Mutating a minibinder against flagellar assembly factor FliW

The target is flagellar assembly factor FliW from Campylobacterales.

Target sequence: MQFELKLPLLGFESIKQMKLTKIDDIFMQLENDTDDNKPSFTLINPFVLKPYEIDIPDSVLALLEINENSNILIFNIVVIHKPLNKSTINFLAPLIFNTDTNTMVQTILDGKAAQNHGMSECIGDFLNQGEAENA

Starting binder sequence: KKYSKKAKKYFKGMKELLENKPDIFETAKKEAKKNLKKQGREDLIEILDEAEELFEDFIENGGDDDDDDDVYELSEDDLYVMQFLHDLMAQQ

A model of the two together, with the target as the first chain:
Amino acid sequence: MQFELKLPLLGFESIKQMKLTKIDDIFMQLENDTDDNKPSFTLINPFVLKPYEIDIPDSVLALLEINENSNILIFNIVVIHKPLNKSTINFLAPLIFNTDTNTMVQTILDGKAAQNHGMSECIGDFLNQGEAENA
Amino acid sequence: KKYSKKAKKYFKGMKELLENKPDIFETAKKEAKKNLKKQGREDLIEILDEAEELFEDFIENGGDDDDDDDVYELSEDDLYVMQFLHDLMAQQ
Repeated sequence: MQFELKLPLLGFESIKQMKLTKIDDIFMQLENDTDDNKPSFTLINPFVLKPYEIDIPDSVLALLEINENSNILIFNIVVIHKPLNKSTINFLAPLIFNTDTNTMVQTILDGKAAQNHGMSECIGDFLNQGEAENA
Repeated sequence: KKYSKKAKKYFKGMKELLENKPDIFETAKKEAKKNLKKQGREDLIEILDEAEELFEDFIENGGDDDDDDDVYELSEDDLYVMQFLHDLMAQQ
């Protein structure tokens, strides 16, 4: 599925469109719409890791034309490591997609929401909250 | 230096990245400066250098002072550049 960027990504300002592909229920692949598909990113569903409270800014809602009936996706960029539980997520800068308009932005959370969201948090820290093999 | 709760959270995250992949931080920093220079954004390179100095200070001092005299808060530009480092490390 292809999406138009409504705001430039820092360091990647030439990218106008990206392709989003499902890997599984947790991870997605986001690729530049070019012959070599670069740069590409692995994304994660942040809501499987923690209660993820974000306030989408009104400017982002306007850019993406989001209303109460819109079908939106929220995913966050991951640095993949081995083992997978050592991977890190950027909770500060979620990617927001409107599948009805095929538009996307990356927004940087600010204010009180940003106080609780790190730009590089280990995924394993959230997986170890269950009754896990940590015993 | 004393750091805000938000700044401490970011520096702790960077510390985890460095401990897991110590060469990645240097590679991402070099790539960030190269990309910013290519985009004509040398103004952000200066901010990246400032953020690096603050990170090194945080690592050395631990940021464990509970007294709130002069608390450093990250600027919007600091946050923008620091999240950029993570995402540069994420690209394939």

The structures described here and the effect of every mutation are inferred from computational predictions, not measured.

The first mutant is H86W, in helix 4 of the binder. His86 hydrogen bonds to FliW Thr88 and lies against target residues including Val79, Asn90 and Met119. The mutant is predicted to bind worse, so the starting design remains the current lead. No reliable binding mode emerges; tryptophan's fused rings may fit this site poorly.

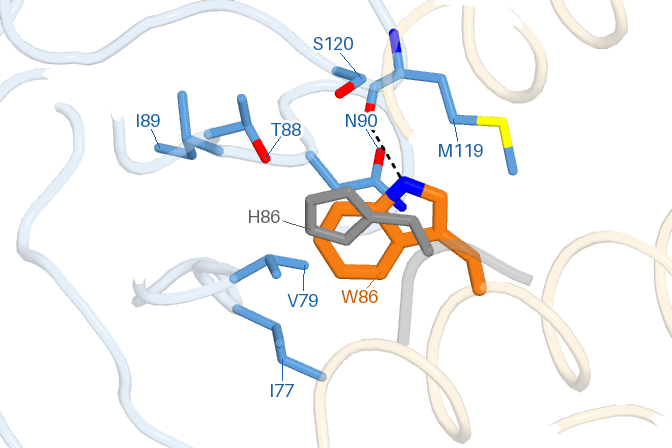
H86W near FliW Thr88, Asn90 and Met119, with the old side chain in gray, the new one in orange and target residues in blue. In every panel, a dashed line is a polar contact in that particular model; a bond that most other predictions lack is treated as absent in the text.

K21A trims a binder loop lysine that rests on FliW His81. The calculation favors it, and it becomes the current lead. Ala21 only grazes His81, while binder Lys9 gains a hydrogen bond to the target's Ala114 backbone and binder Leu79 meets target Ile108. Removing the long side chain may let the helices settle differently.

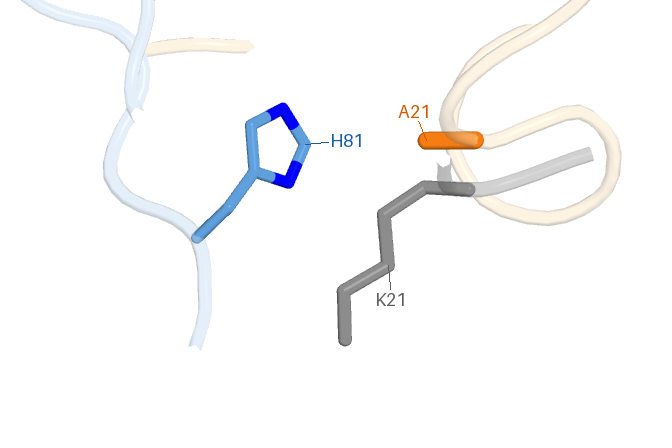
K21A beside FliW His81.

G13A adds a methyl group in helix 1, where Gly13 lightly touches FliW Met119 and Ser120. Predicted affinity is far lower. The mutant cannot be placed with confidence, possibly because the helix needs glycine's small size to approach this target loop.

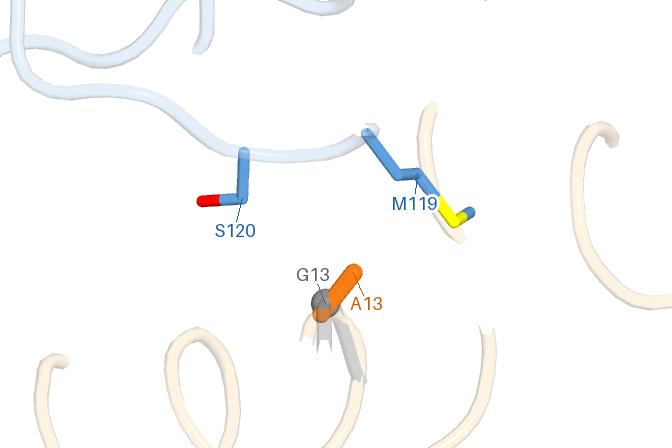
G13A overlaid on the earlier design's pose, with FliW Met119 and Ser120.

L17A shortens a helix 1 leucine that contacts FliW Ser120. This is computed to be unfavorable. The binder shifts, leaving Ala17 just brushing target His81, and binder Tyr10 and Met14 lose their contacts with target Leu92 and Met119. The leucine may help hold helix 1 in position.

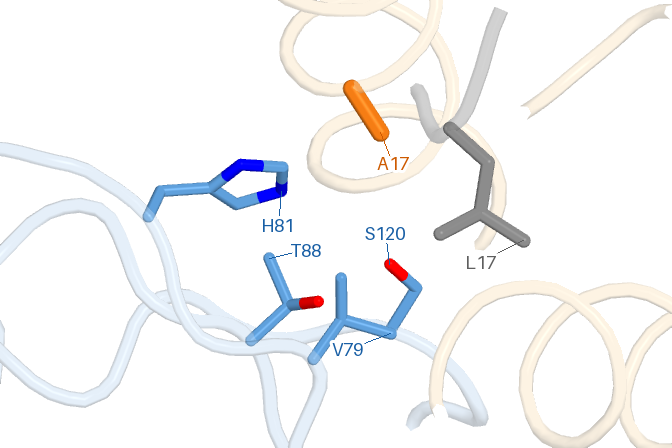
L17A with FliW Val79, His81, Thr88 and Ser120.

The next mutant combines Y10G in helix 1 with F84L and A90M in helix 4. Tyr10 touches FliW Leu92, Phe84 covers target Leu10 and Gly11, and Ala90 meets target Val79. The combination is strongly disfavored by the calculation and gives no dependable complex. Lost aromatic packing, a helix weakened by glycine or crowding by methionine could each contribute.

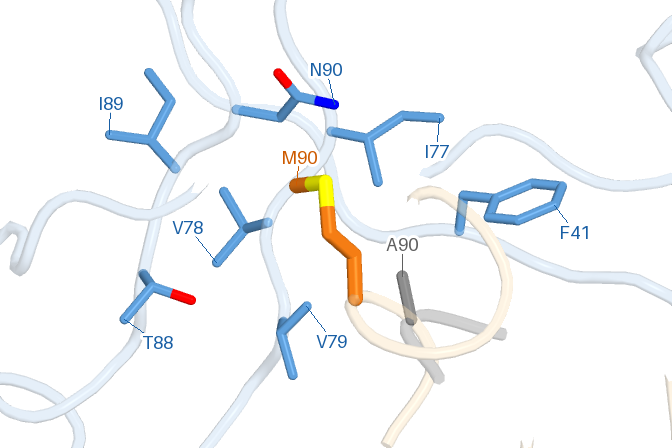
A90M overlaid on the earlier design's pose, near FliW Phe41, Ile77 and Val79.

Q91N removes one methylene from a glutamine in the binder's tail that lies against FliW Phe41. The mutant is predicted to bind much worse. Its placement is uncertain, but since the amide is retained, side chain length probably matters here.

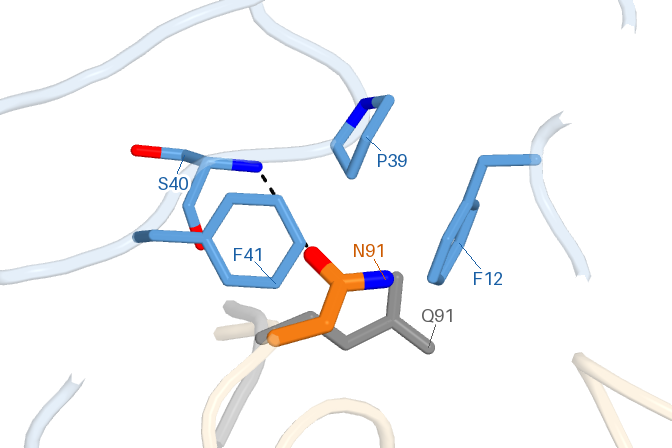
Q91N with FliW Phe12, Pro39, Ser40 and Phe41.

L79Y and A90S change two helix 4 residues that contact FliW Ile108 and Val79, respectively. Predicted affinity is lower, with no well-defined binding mode. A serine hydroxyl may be ill suited to the nonpolar patch around Val79, though the tyrosine could equally be responsible.

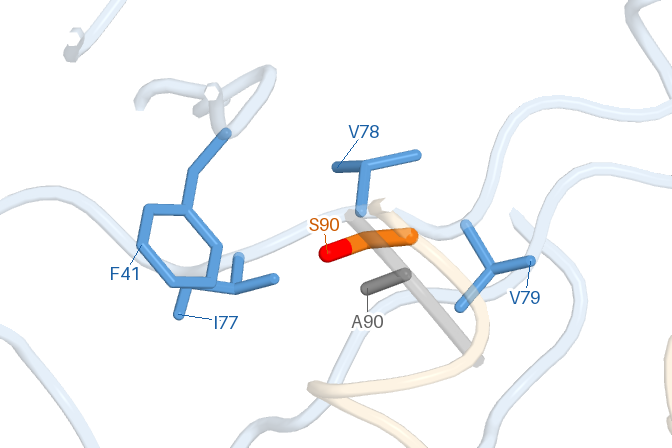
A90S near FliW Phe41, Ile77 and Val79.

M82F and D87N also come together in helix 4. Met82 grazes FliW Met119, and Asp87 makes only faint contact with target Phe12, Phe41, Ile77 and Gln106. The pair is computed to be favorable and joins K21A in the current lead. Phe82 still hardly reaches Met119, whereas Asn87 rests on target Leu10 and hydrogen bonds to its backbone and to Gln106. A neutral amide can donate hydrogen bonds and is easier to bury than a carboxylate, which may explain the gain, although neither mutation is tested alone.

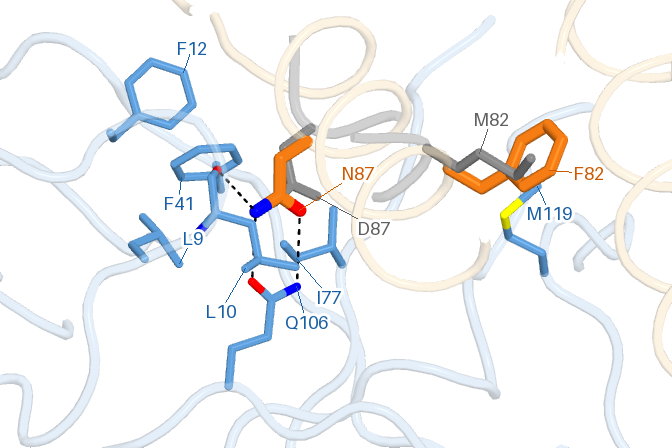
D87N and M82F with FliW residues including Leu10, Phe41, Gln106 and Met119.

Another mutant carries E16Q in helix 1 with Q83Y and F84I in helix 4. Glu16 brushes FliW Ser120, Gln83 hydrogen bonds to target Asn90 amid Ala93, Ile108 and Met119, and binder Phe84 covers target Leu10 and Gly11. The calculation disfavors this set. Gln16 reaches target Cys122, Tyr83 fills its site without the hydrogen bond, and Ile84 keeps only Leu10. The missing bond to Asn90 is one plausible cost.

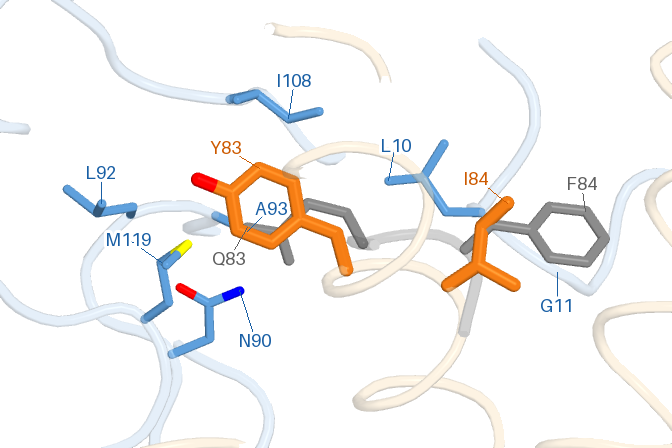
Q83Y and F84I near FliW Leu10, Gly11, Asn90 and Ile108.

L79R, H86Y and A90V run along helix 4. In the current lead, Leu79 touches FliW Ile108 and Asp110, His86 touches target Asn90, and Ala90 touches target Phe41. Predicted affinity is higher, and all three are carried forward. Arg79 forms a salt bridge with Asp110, Tyr86 lies against target Ile77, Asn90 and Met119, and Val90 spans target Phe41 and Val79. Charge pairing and fuller nonpolar packing both seem helpful, but their shares cannot be separated.

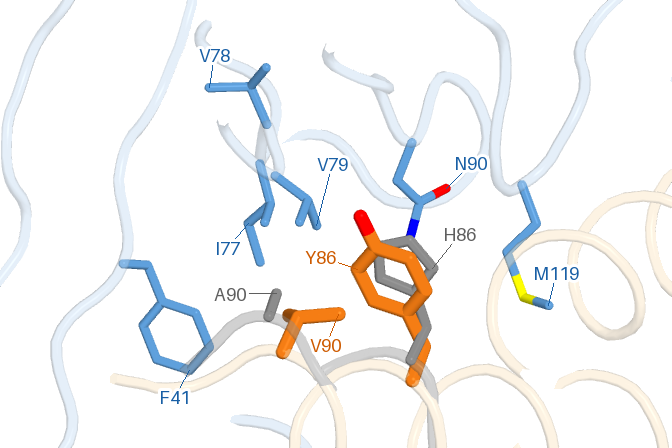
H86Y and A90V with FliW Phe41, Ile77, Val79, Asn90 and Met119.

G13A is now made in this lead, where Gly13 still lightly touches FliW Met119 and Ser120. It is computed to be strongly unfavorable. Ala13 sits against both residues, and binder Lys9 loses contact with target Asn116. The methyl group may hinder close approach, though these small changes do not explain so large a penalty.

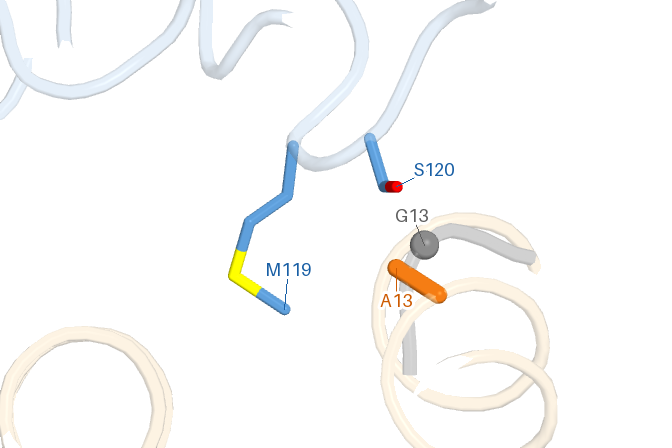
G13A beside FliW Met119 and Ser120.

Q83V replaces the glutamine that hydrogen bonds to FliW Asn90 and contacts target Ala93, Ile108 and Met119. The mutant is predicted to bind far worse. Val83 touches target Leu10, Leu92, Ala93 and Ile108, but no longer Asn90 or Met119. Nonpolar packing apparently cannot replace a long side chain ending in an amide.

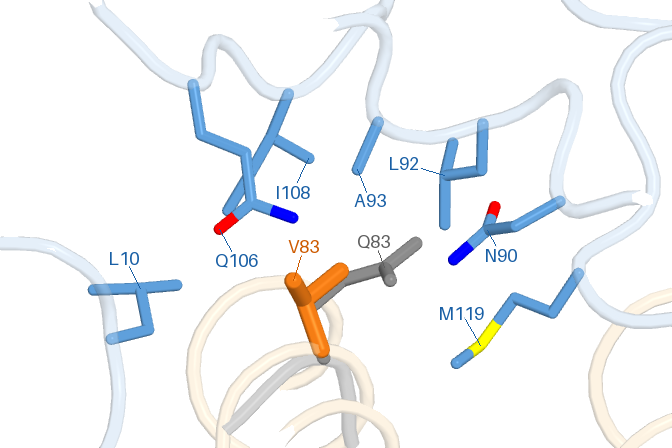
Q83V among FliW Leu10, Asn90, Ala93, Ile108 and Met119.

L17A is repeated in the current lead, where Leu17 has no persistent contact with FliW. The calculation strongly disfavors it. Ala17 has none either, but binder Lys5 and Lys6 lose contacts with target Gln115 and Ala114, respectively. This suggests an indirect role for the leucine in supporting helix 1.

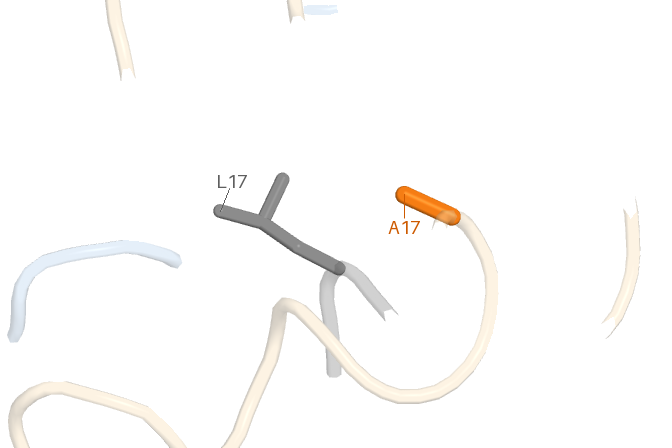
L17A, with no FliW residue near enough to be drawn.

Q83V is next paired with Q91N. Gln83 hydrogen bonds to FliW Asn90, while Gln91 rests on target Phe12, Pro39 and Phe41. Predicted affinity is much lower. Val83 again lacks the Asn90 bond. Asn91 keeps its neighbors and bonds to the target's Ser40 backbone, but binder Gln92 loses its hydrogen bonds to target Gln29 and Ser40. The shorter residue may pull the tail out of alignment, and each mutation has already been strongly disfavored alone.

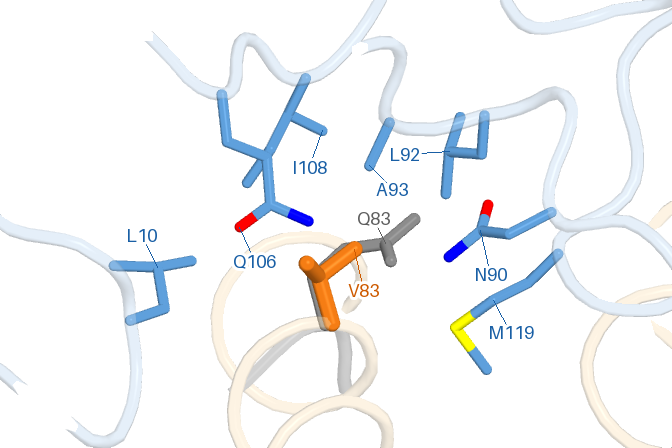
Q83V in the double mutant, near FliW Leu10, Asn90, Ala93 and Ile108.

E16K reverses the charge of a helix 1 residue touching FliW Ser120. Predicted affinity is essentially unchanged, and the current lead keeps Glu16. Lys16 contacts target Thr88 and Ser120, and the backbone of binder Gly13 gains a hydrogen bond to Ser120. Neither side chain forms a salt bridge with FliW, which may be why charge matters little here.

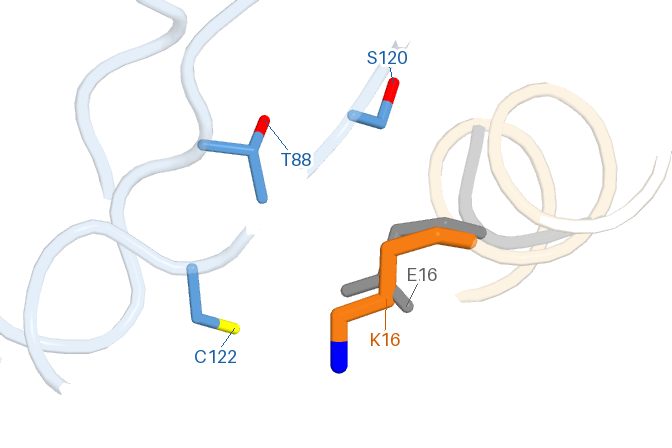
E16K with FliW Thr88, Ser120 and Cys122.

R79K, Y80F and Y86W alter helix 4 together. Arg79 pairs with FliW Asp110, Tyr80 lies on target Leu10 and Ile108, and Tyr86 meets target Ile77, Asn90 and Met119. This mutant is predicted to bind worse. Lys79 and Phe80 preserve their predecessors' contacts, while Trp86 trades Ile77 for target Ser120. Tryptophan is a reasonable suspect given H86W, but its effect is not isolated here.

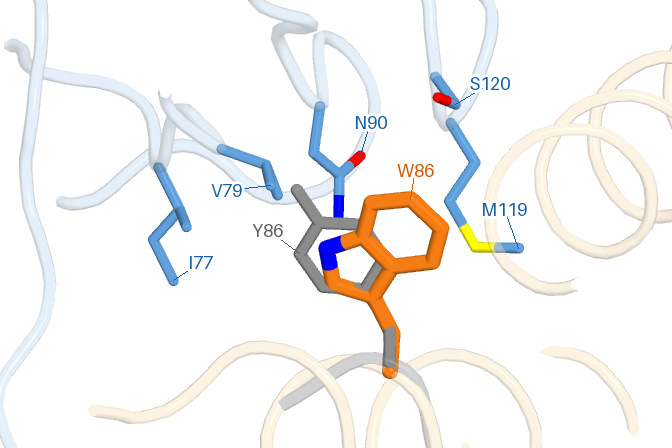
Y86W near FliW Ile77, Asn90, Met119 and Ser120.

The best design overall carries K21A, L79R, M82F, H86Y, D87N and A90V. It is predicted to bind far better than the starting design, and its interface is modelled with confidence.

Final binder sequence: KKYSKKAKKYFKGMKELLENAPDIFETAKKEAKKNLKKQGREDLIEILDEAEELFEDFIENGGDDDDDDDVYELSEDDRYVFQFLYNLMVQQ

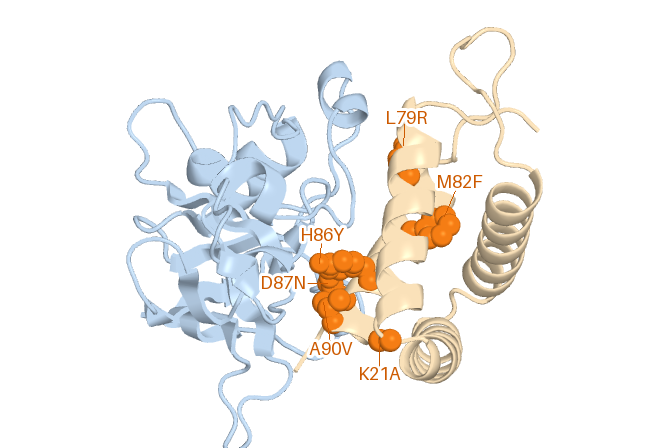
The final complex, with FliW in pale blue, the binder in pale orange and side chains that differ from the start as orange spheres.

The predictions favor a binder whose helix 4 combines nonpolar packing with well-placed amides. Gln83 hydrogen bonds to FliW Asn90, and Asn87 to target Gln106 and the Leu10 backbone. Around them, aromatic Tyr80 and Phe84 cover the target's Leu10, Gly11 and Ile108, Tyr86 reaches target Ile77 and Met119, and compact, nonpolar Val90 meets target Phe41 and Val79. A positive residue at binder position 79 complements target Asp110. The substitutions at 79, 82, 86, 87 and 90 are supported only as groups.

Elsewhere in the binder, the predictions favor glycine at 13, a supporting leucine at 17, alanine over lysine at 21, and a full-length glutamine at 91, with Gln92 bonded to target Gln29 and Ser40. Position 16 accepts either charge. They argue against alanine at 13 or 17, giving up the amide at 83, tryptophan at 86 and shortening 91, even when the replacement makes new contacts of its own.